Researcher: How can a helical binder grip a strand surface rich in glycines, which offer no side chains, with charged residues all around? The site belongs to a PEP-CTERM sorting domain-containing protein from Pseudoduganella.

The target sequence: MEASMLKQLINAGILACLCGSAQAAATWNFQYQGFLDSRDGVFHADRQVNGSFVGGDWNANGIVERSEITSLVLNGVDYVICEPSTNAYYVCSIEAFNYSAADGLVFTAGERGKDPEGLVGGGHYFVSGEGEYHYRYRPGFEENYSYRWTPETTFTITAVPEPSTWAMLGAGLLLTAAAVRRGRRA

The starting minibinder: QKELQKALLKLMQQIMKKMQKKSKKKKNGKNGKDAKAFKKFYKTFLKNLKKMSPPELQFFYRMFTDQ

In silico complex, binder last:
Amino acid sequence: MEASMLKQLINAGILACLCGSAQAAATWNFQYQGFLDSRDGVFHADRQVNGSFVGGDWNANGIVERSEITSLVLNGVDYVICEPSTNAYYVCSIEAFNYSAADGLVFTAGERGKDPEGLVGGGHYFVSGEGEYHYRYRPGFEENYSYRWTPETTFTITAVPEPSTWAMLGAGLLLTAAAVRRGRRA
Amino acid sequence: QKELQKALLKLMQQIMKKMQKKSKKKKNGKNGKDAKAFKKFYKTFLKNLKKMSPPELQFFYRMFTDQ
């Protein structure tokens, strides 16, 4: 192998590593534990909000913003995925999202639905740091309750690099191994 | 999801049956008005059921599962 081809392979490997590091997405997994139930006024230590988001700080301002995520899951519902399903009878939306080490995780997201005449409907939405809200109604029935954040509510969050980041590292290792093998044959 | 459509339809039918049973026990009362209003929603719901996206189906299923 000619020296110019080896330099090109090394440069491509270096550039792929730099691109992967600079543009790598991550998945953040988070959990809130323990909430006050508005129906009985009791703190339920076993109530959880389990969530995740996928994205990155693509504009390098230290904050992962709403425009920079491709997924936001709260207790099994992905609000980025359901948002395009919004129509005249069903709304899924993310009203706010930010994450940084300094300011923490902030979100407002939810779903609501109704019939055209307003006879049947409901909603389920989250306001981080405040509450998870449930309401629904139909002829002869109405229900409204919430799970409220308290000072005893605990929060954990961890970041895991995106699988595509691992694929790029794997590709870089394969390219490096191929360059070494070609050098041995020479 | 066709299975979620079937589950939601069954749930709505169960609610409709309960409301119709209540209206027979209390003629021309509040239960009769409630059953009539819900039947109007149910007819519209049936027309839209096959058009609902998976997130919409899941939402309405969750909204009705506790009743």

Modeller: Every structure and outcome here is a computed estimate, untested by experiment. Binder helix 3 covers the target's strands, while helices 1 and 2 meet its loops and R138. Residues we name up to 67 are the binder's; higher numbers are the target's.

Researcher: What does F38T+T44M+F59E do?

Modeller: It scores far below the start, with no reliable pose. F38 lay against V120, R138 and P139, T44 against P116, and F59 across Y90 and the glycines. Glutamate probably suits that flat patch poorly, especially beside E111.

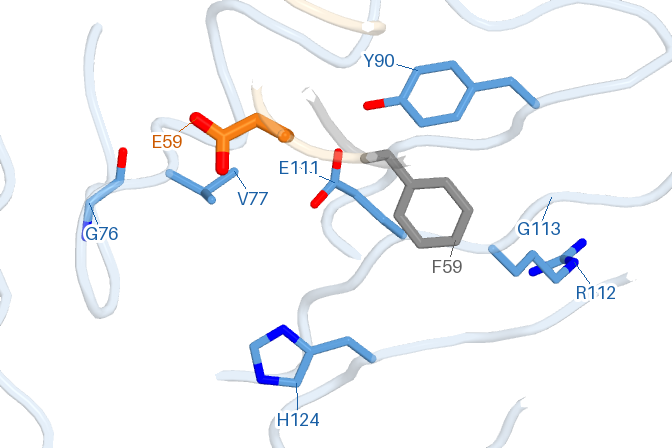
F59E, with the variant laid onto the earlier pose near Y90, E111 and G113; old side chains are gray, new ones orange and target residues blue. Dashes in these pictures mark polar contacts in a single prediction; some don't hold up in repeat predictions, and the text doesn't count them.

Researcher: And M19D+D34S+S53K+P55I?

Modeller: That is predicted to impair binding. D19 trades P139 packing for a salt bridge to R138, but hydrogen bonds from 34 to G140 and from 53 to S85 vanish, and I55 misses C82. The losses seem to outweigh the new bridge.

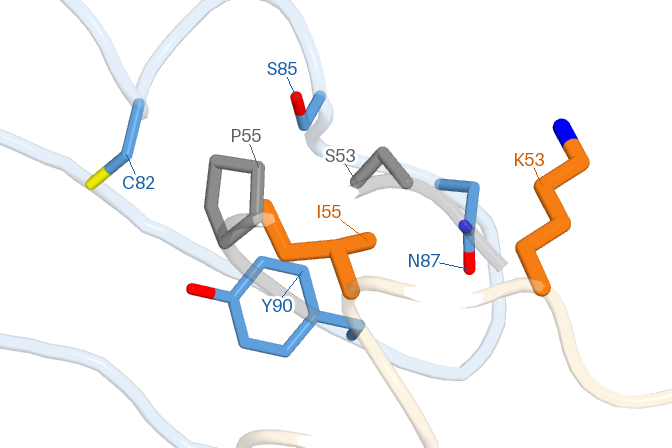
P55I and S53K near target C82, S85, N87 and Y90.

Researcher: What about A37Y+K40E+M63H?

Modeller: It is expected to reduce affinity sharply, and no dependable pose emerges. A37 touched P139, K40 paired with E117, and M63 covered G121 and G122. E40 may repel E117, while tyrosine and histidine may fit their sites poorly.

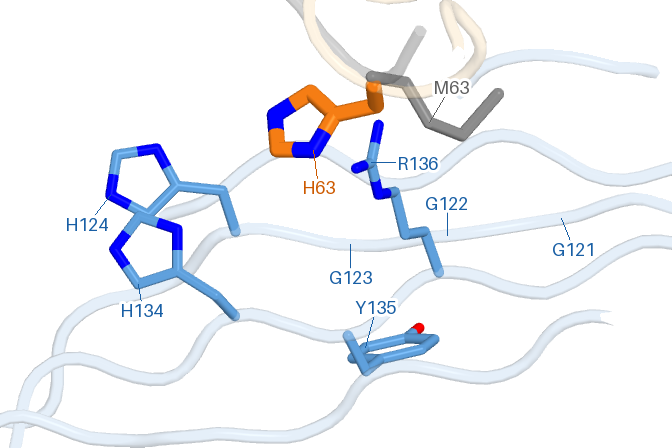
M63H beside target G121, G122 and R136.

Researcher: How does F41M+F59L+R62L fare?

Modeller: The calculation strongly disfavors it and cannot place it confidently. It removes the rings that met D115 and V120 from position 41 and the glycine patch from 59, plus R62's salt bridge to E111. Any of these could matter.

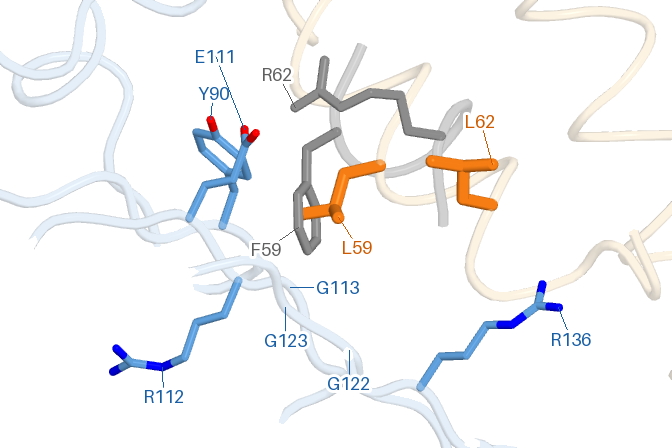
F59L and R62L near target Y90, E111 and G113.

Researcher: Take D34G+F38L+P55G+F60M.

Modeller: It scores far below the start, without a trustworthy pose. D34 and F38 held the P139 loop, P55 met C82, and F60 covered G113. Glycines offer little packing and may loosen both helices.

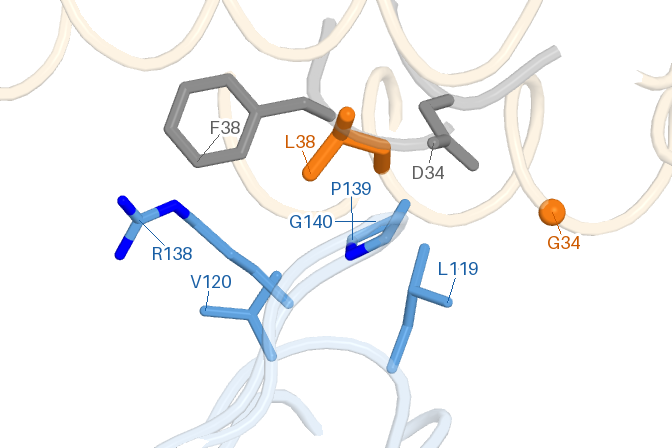
F38L and D34G by target V120, R138 and P139.

Researcher: What happens with T44Q+P55Q+F60W?

Modeller: It is predicted to improve binding and becomes the running best. Q44 moves from P116 to Y89. Q55 keeps C82, reaches V77 and hydrogen-bonds to E111. W60 adds Y89 and K114 to G113. Wider coverage plausibly helps, though the three edits share the credit.

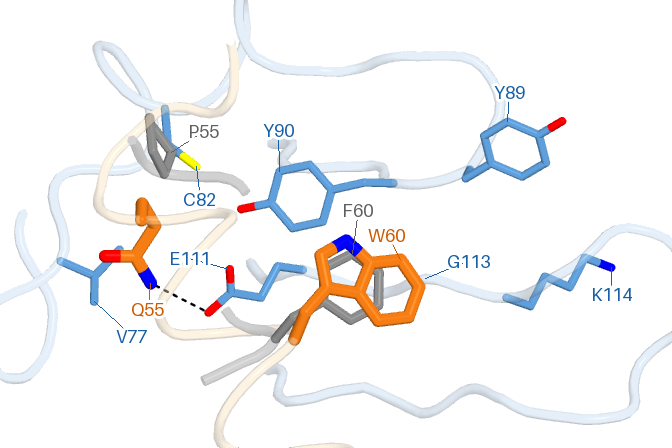
P55Q and F60W among target V77, Y89, E111 and K114.

Researcher: From there, E56Q+W60Y+T65S?

Modeller: This design is predicted to bind much more weakly. Q56 keeps N87 and Y90, but Y60 exchanges tryptophan's packing for a hydrogen bond to Y89's backbone, and S65 loses the backbone bond to R136. One polar bond may not replace a broad ring.

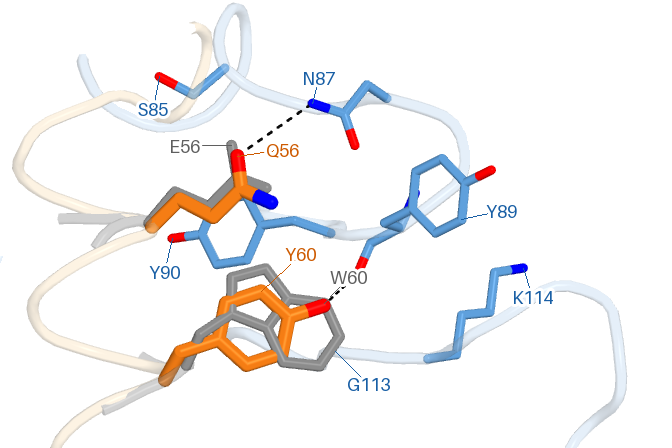
W60Y and E56Q near target N87, Y89 and Y90.

Researcher: And F41Y+E56L+R62Y?

Modeller: It falls far below the running best in the calculation. Y41 loses V120, L56 cannot hydrogen-bond to N87, and Y62 gives up the E111 salt bridge while reaching Y145. The surrendered polar pairings may be the cost.

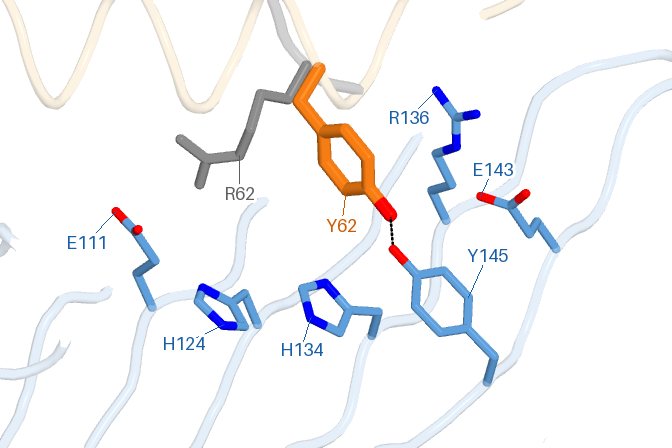
R62Y among target E111, R136 and Y145.

Researcher: What about M19L+F59W+M63L?

Modeller: That is expected to enhance affinity, and it is the new running best. L19 keeps P139, W59 covers nearly the same patch as phenylalanine, and L63 shifts from G122 to G121 while retaining R136. I15 gains R138 and P139. A larger ring may suit the exposed glycine backbone, but the contacts single out no cause.

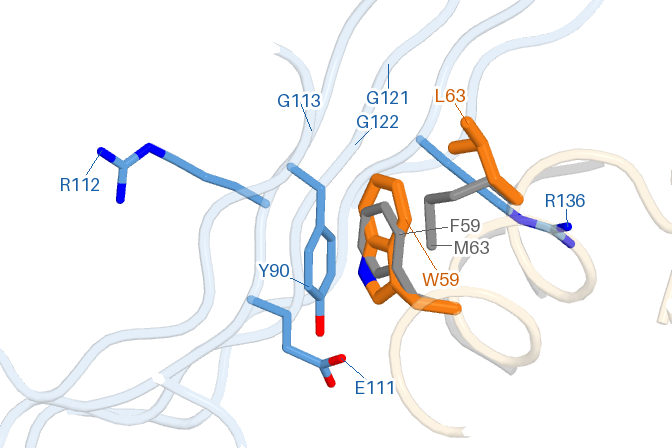
F59W and M63L over target Y90, G113, G121 and R136.

Researcher: How about E56V+W59K+L63S?

Modeller: It is predicted to impair binding severely, with no convincing pose. Valine cannot bond to N87, and lysine and serine remove much of the nonpolar surface that covered the glycines.

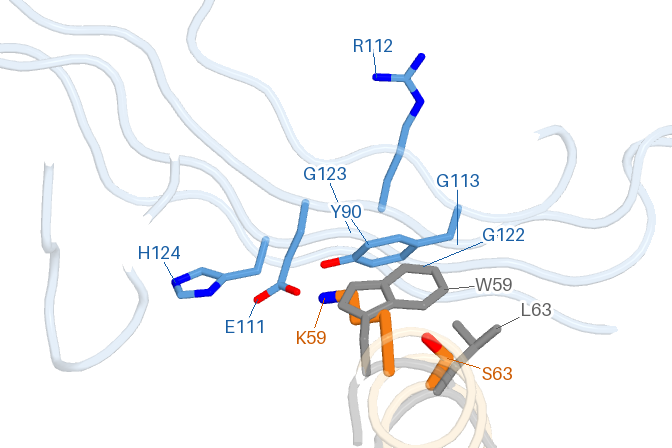
W59K and L63S near target Y90, G113 and G122.

Researcher: And I15T+K18I+E56R?

Modeller: This scores far below the running best. T15 loses R138, and position 18 makes no lasting contact either way. R56 leaves N87 and Y90 for S85's backbone, and Q55 loses E111, suggesting that the start of helix 3 is disturbed.

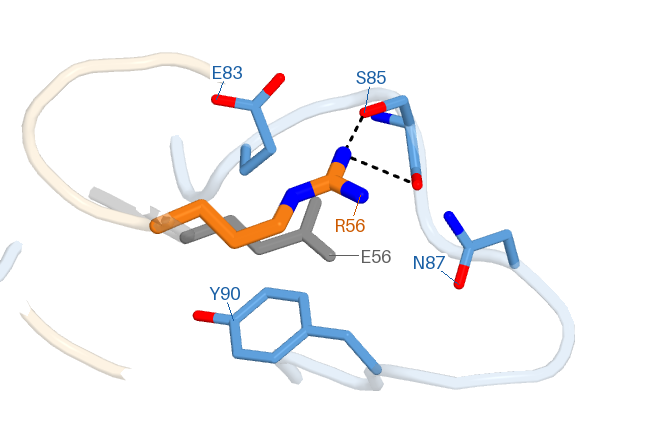
E56R near target S85, N87 and Y90.

Researcher: What does D34E+W59F+W60F+L63F give?

Modeller: It is expected to reduce affinity greatly. E34 moves from L119 to P139, F59 keeps most of its patch, F60 swaps Y89 and K114 for Y90 and G113, and F63 adds V120 and G122. Contacts remain plentiful and do not readily explain the drop.

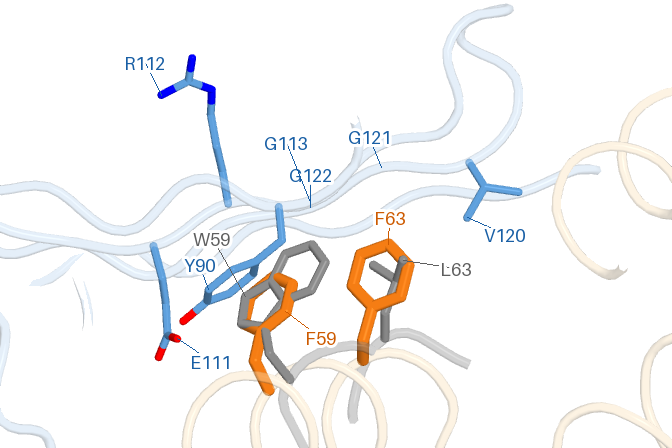
W59F and L63F by target Y90, G113, V120 and G121.

Researcher: Consider L19E+D34G+F38L.

Modeller: The calculation disfavors it heavily. E19 leaves P139 to pair with R138, G34 loses L119, and L38 trades L119 and V120 for P139. Smaller side chains probably seat helix 2 less well.

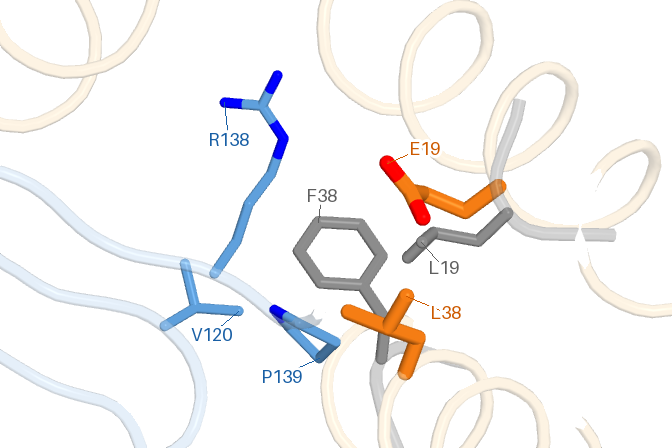
F38L and L19E near target V120, R138 and P139, with the old binder laid onto the new pose.

Researcher: And I15V+W60F+L63Y+D66S?

Modeller: It scores far lower and has no credible pose. The edits shrink side chains that met R138 and P139 from 15 and Y89 and K114 from 60, and remove D66's salt bridge to R138. Tyrosine might also crowd G121.

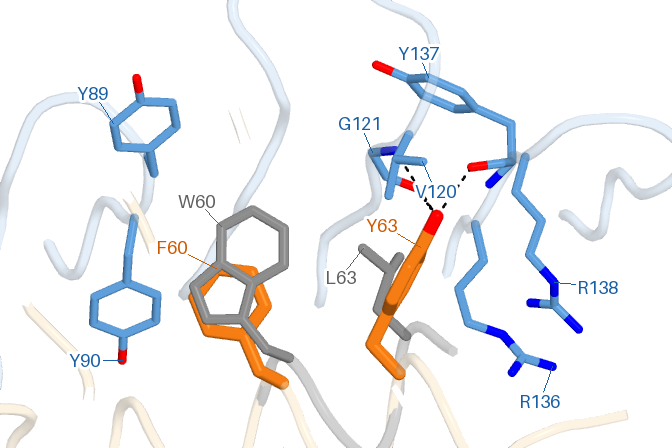
L63Y and W60F near target Y89, G121 and R136.

Researcher: What about A37D+K40R+Q55P+T65Q?

Modeller: It is predicted to bind more tightly and becomes the running best. D37 moves from E117 to L119 and P139, while R40 forms a salt bridge with E117 where lysine had no stable contact. P55 gives up V77 and E111 but meets C82 and S85, and Q65 keeps the R136 backbone bond. Helix 2 may be better anchored. Since both glutamine and proline at 55 appear in favored designs, neither is clearly preferred.

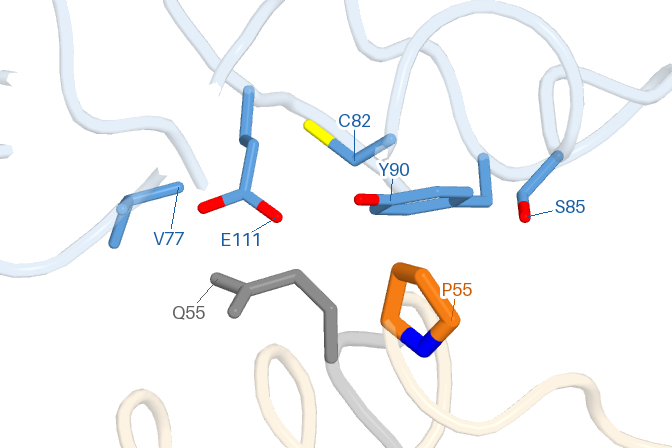
Q55P among target V77, C82, S85 and E111.

Researcher: Then S53G+E56L+W59R?

Modeller: That is predicted to impair binding greatly. G53 loses its bond to S85 and L56 its bond to N87. R59 pairs with E111 but uncovers the glycines, and the charge pair apparently cannot offset these losses.

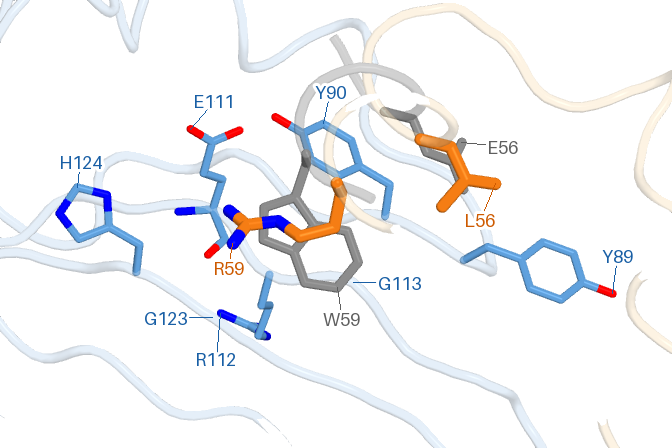
W59R and E56L near target Y90, E111 and G113.

Researcher: And R40L+L63E+Q67D?

Modeller: It scores below the running best. D67 gains a salt bridge to R136, but L40 exchanges the E117 bridge for L119 packing. E63 keeps only its backbone bond to R136, so lost packing there may contribute.

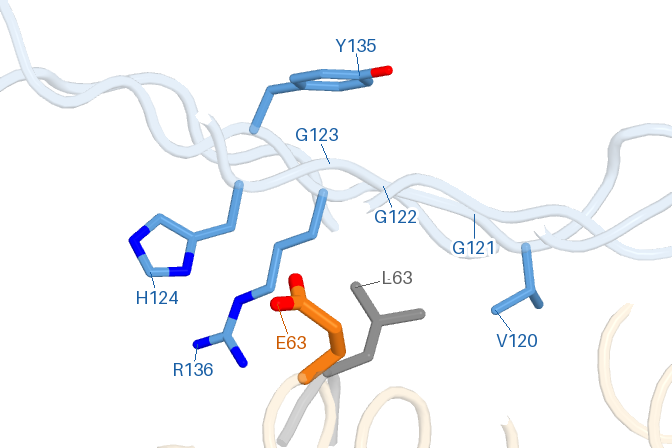
L63E beside target G121, G122 and R136.

Researcher: What does I15E+S53E+F64N do?

Modeller: Predicted binding is essentially unchanged, so the running best stays. E15 keeps its R138 packing and adds a salt bridge, E53 still bonds to S85, and N64 loses V120. Gains and losses may cancel, or these positions may be tolerant.

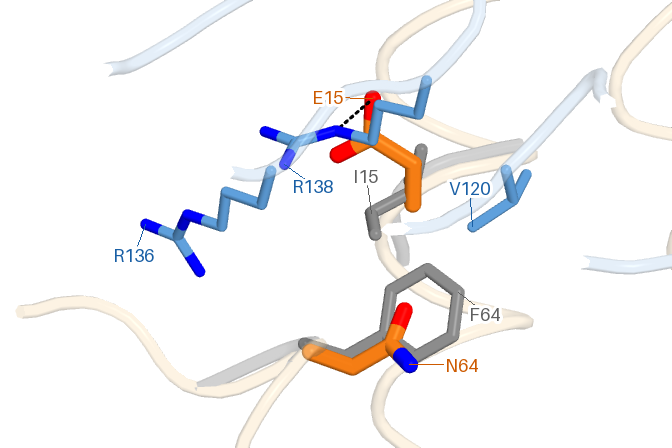
I15E and F64N near target V120, R136 and R138.

Researcher: Which design is best overall?

Modeller: The one carrying M19L+A37D+K40R+T44Q+F59W+F60W+M63L+T65Q, with proline restored at 55. It is predicted to bind far more tightly than the start, with a confidently modelled interface.

Its sequence: QKELQKALLKLMQQIMKKLQKKSKKKKNGKNGKDAKDFKRFYKQFLKNLKKMSPPELQWWYRLFQDQ

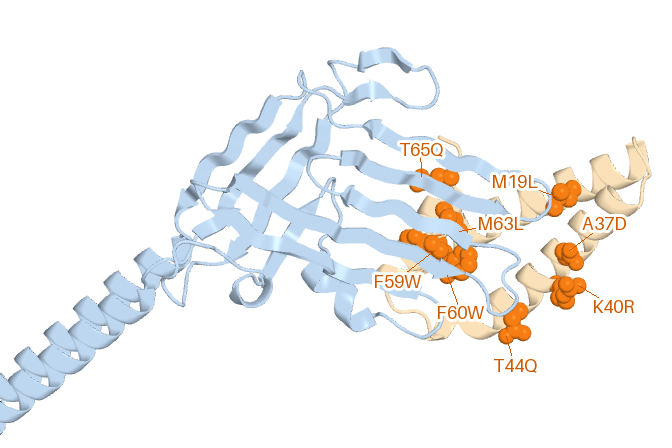
The whole final complex, with the target pale blue, the binder pale orange and side chains that differ from the start as orange spheres.

Researcher: So what does this target want from a binder?

Modeller: The predictions favor broad nonpolar cover from helix 3: tryptophan at 59 over Y90, G113 and G122, tryptophan at 60 by K114, and leucine at 63 against G121 and R136. On helix 2, they favor phenylalanines at 38 and 41 around V120. Polar partners surround this core: R40 with E117, R62 with E111, E56 with N87, and a hydrogen-bonding side chain at 53 for S85. Positions 15, 55 and 64 appear more flexible.

They disfavor charged or small residues over the glycines, smaller side chains at 38, replacing E56, and giving up central packing for new salt bridges. Because every design changes several residues, these preferences are inferred from combinations.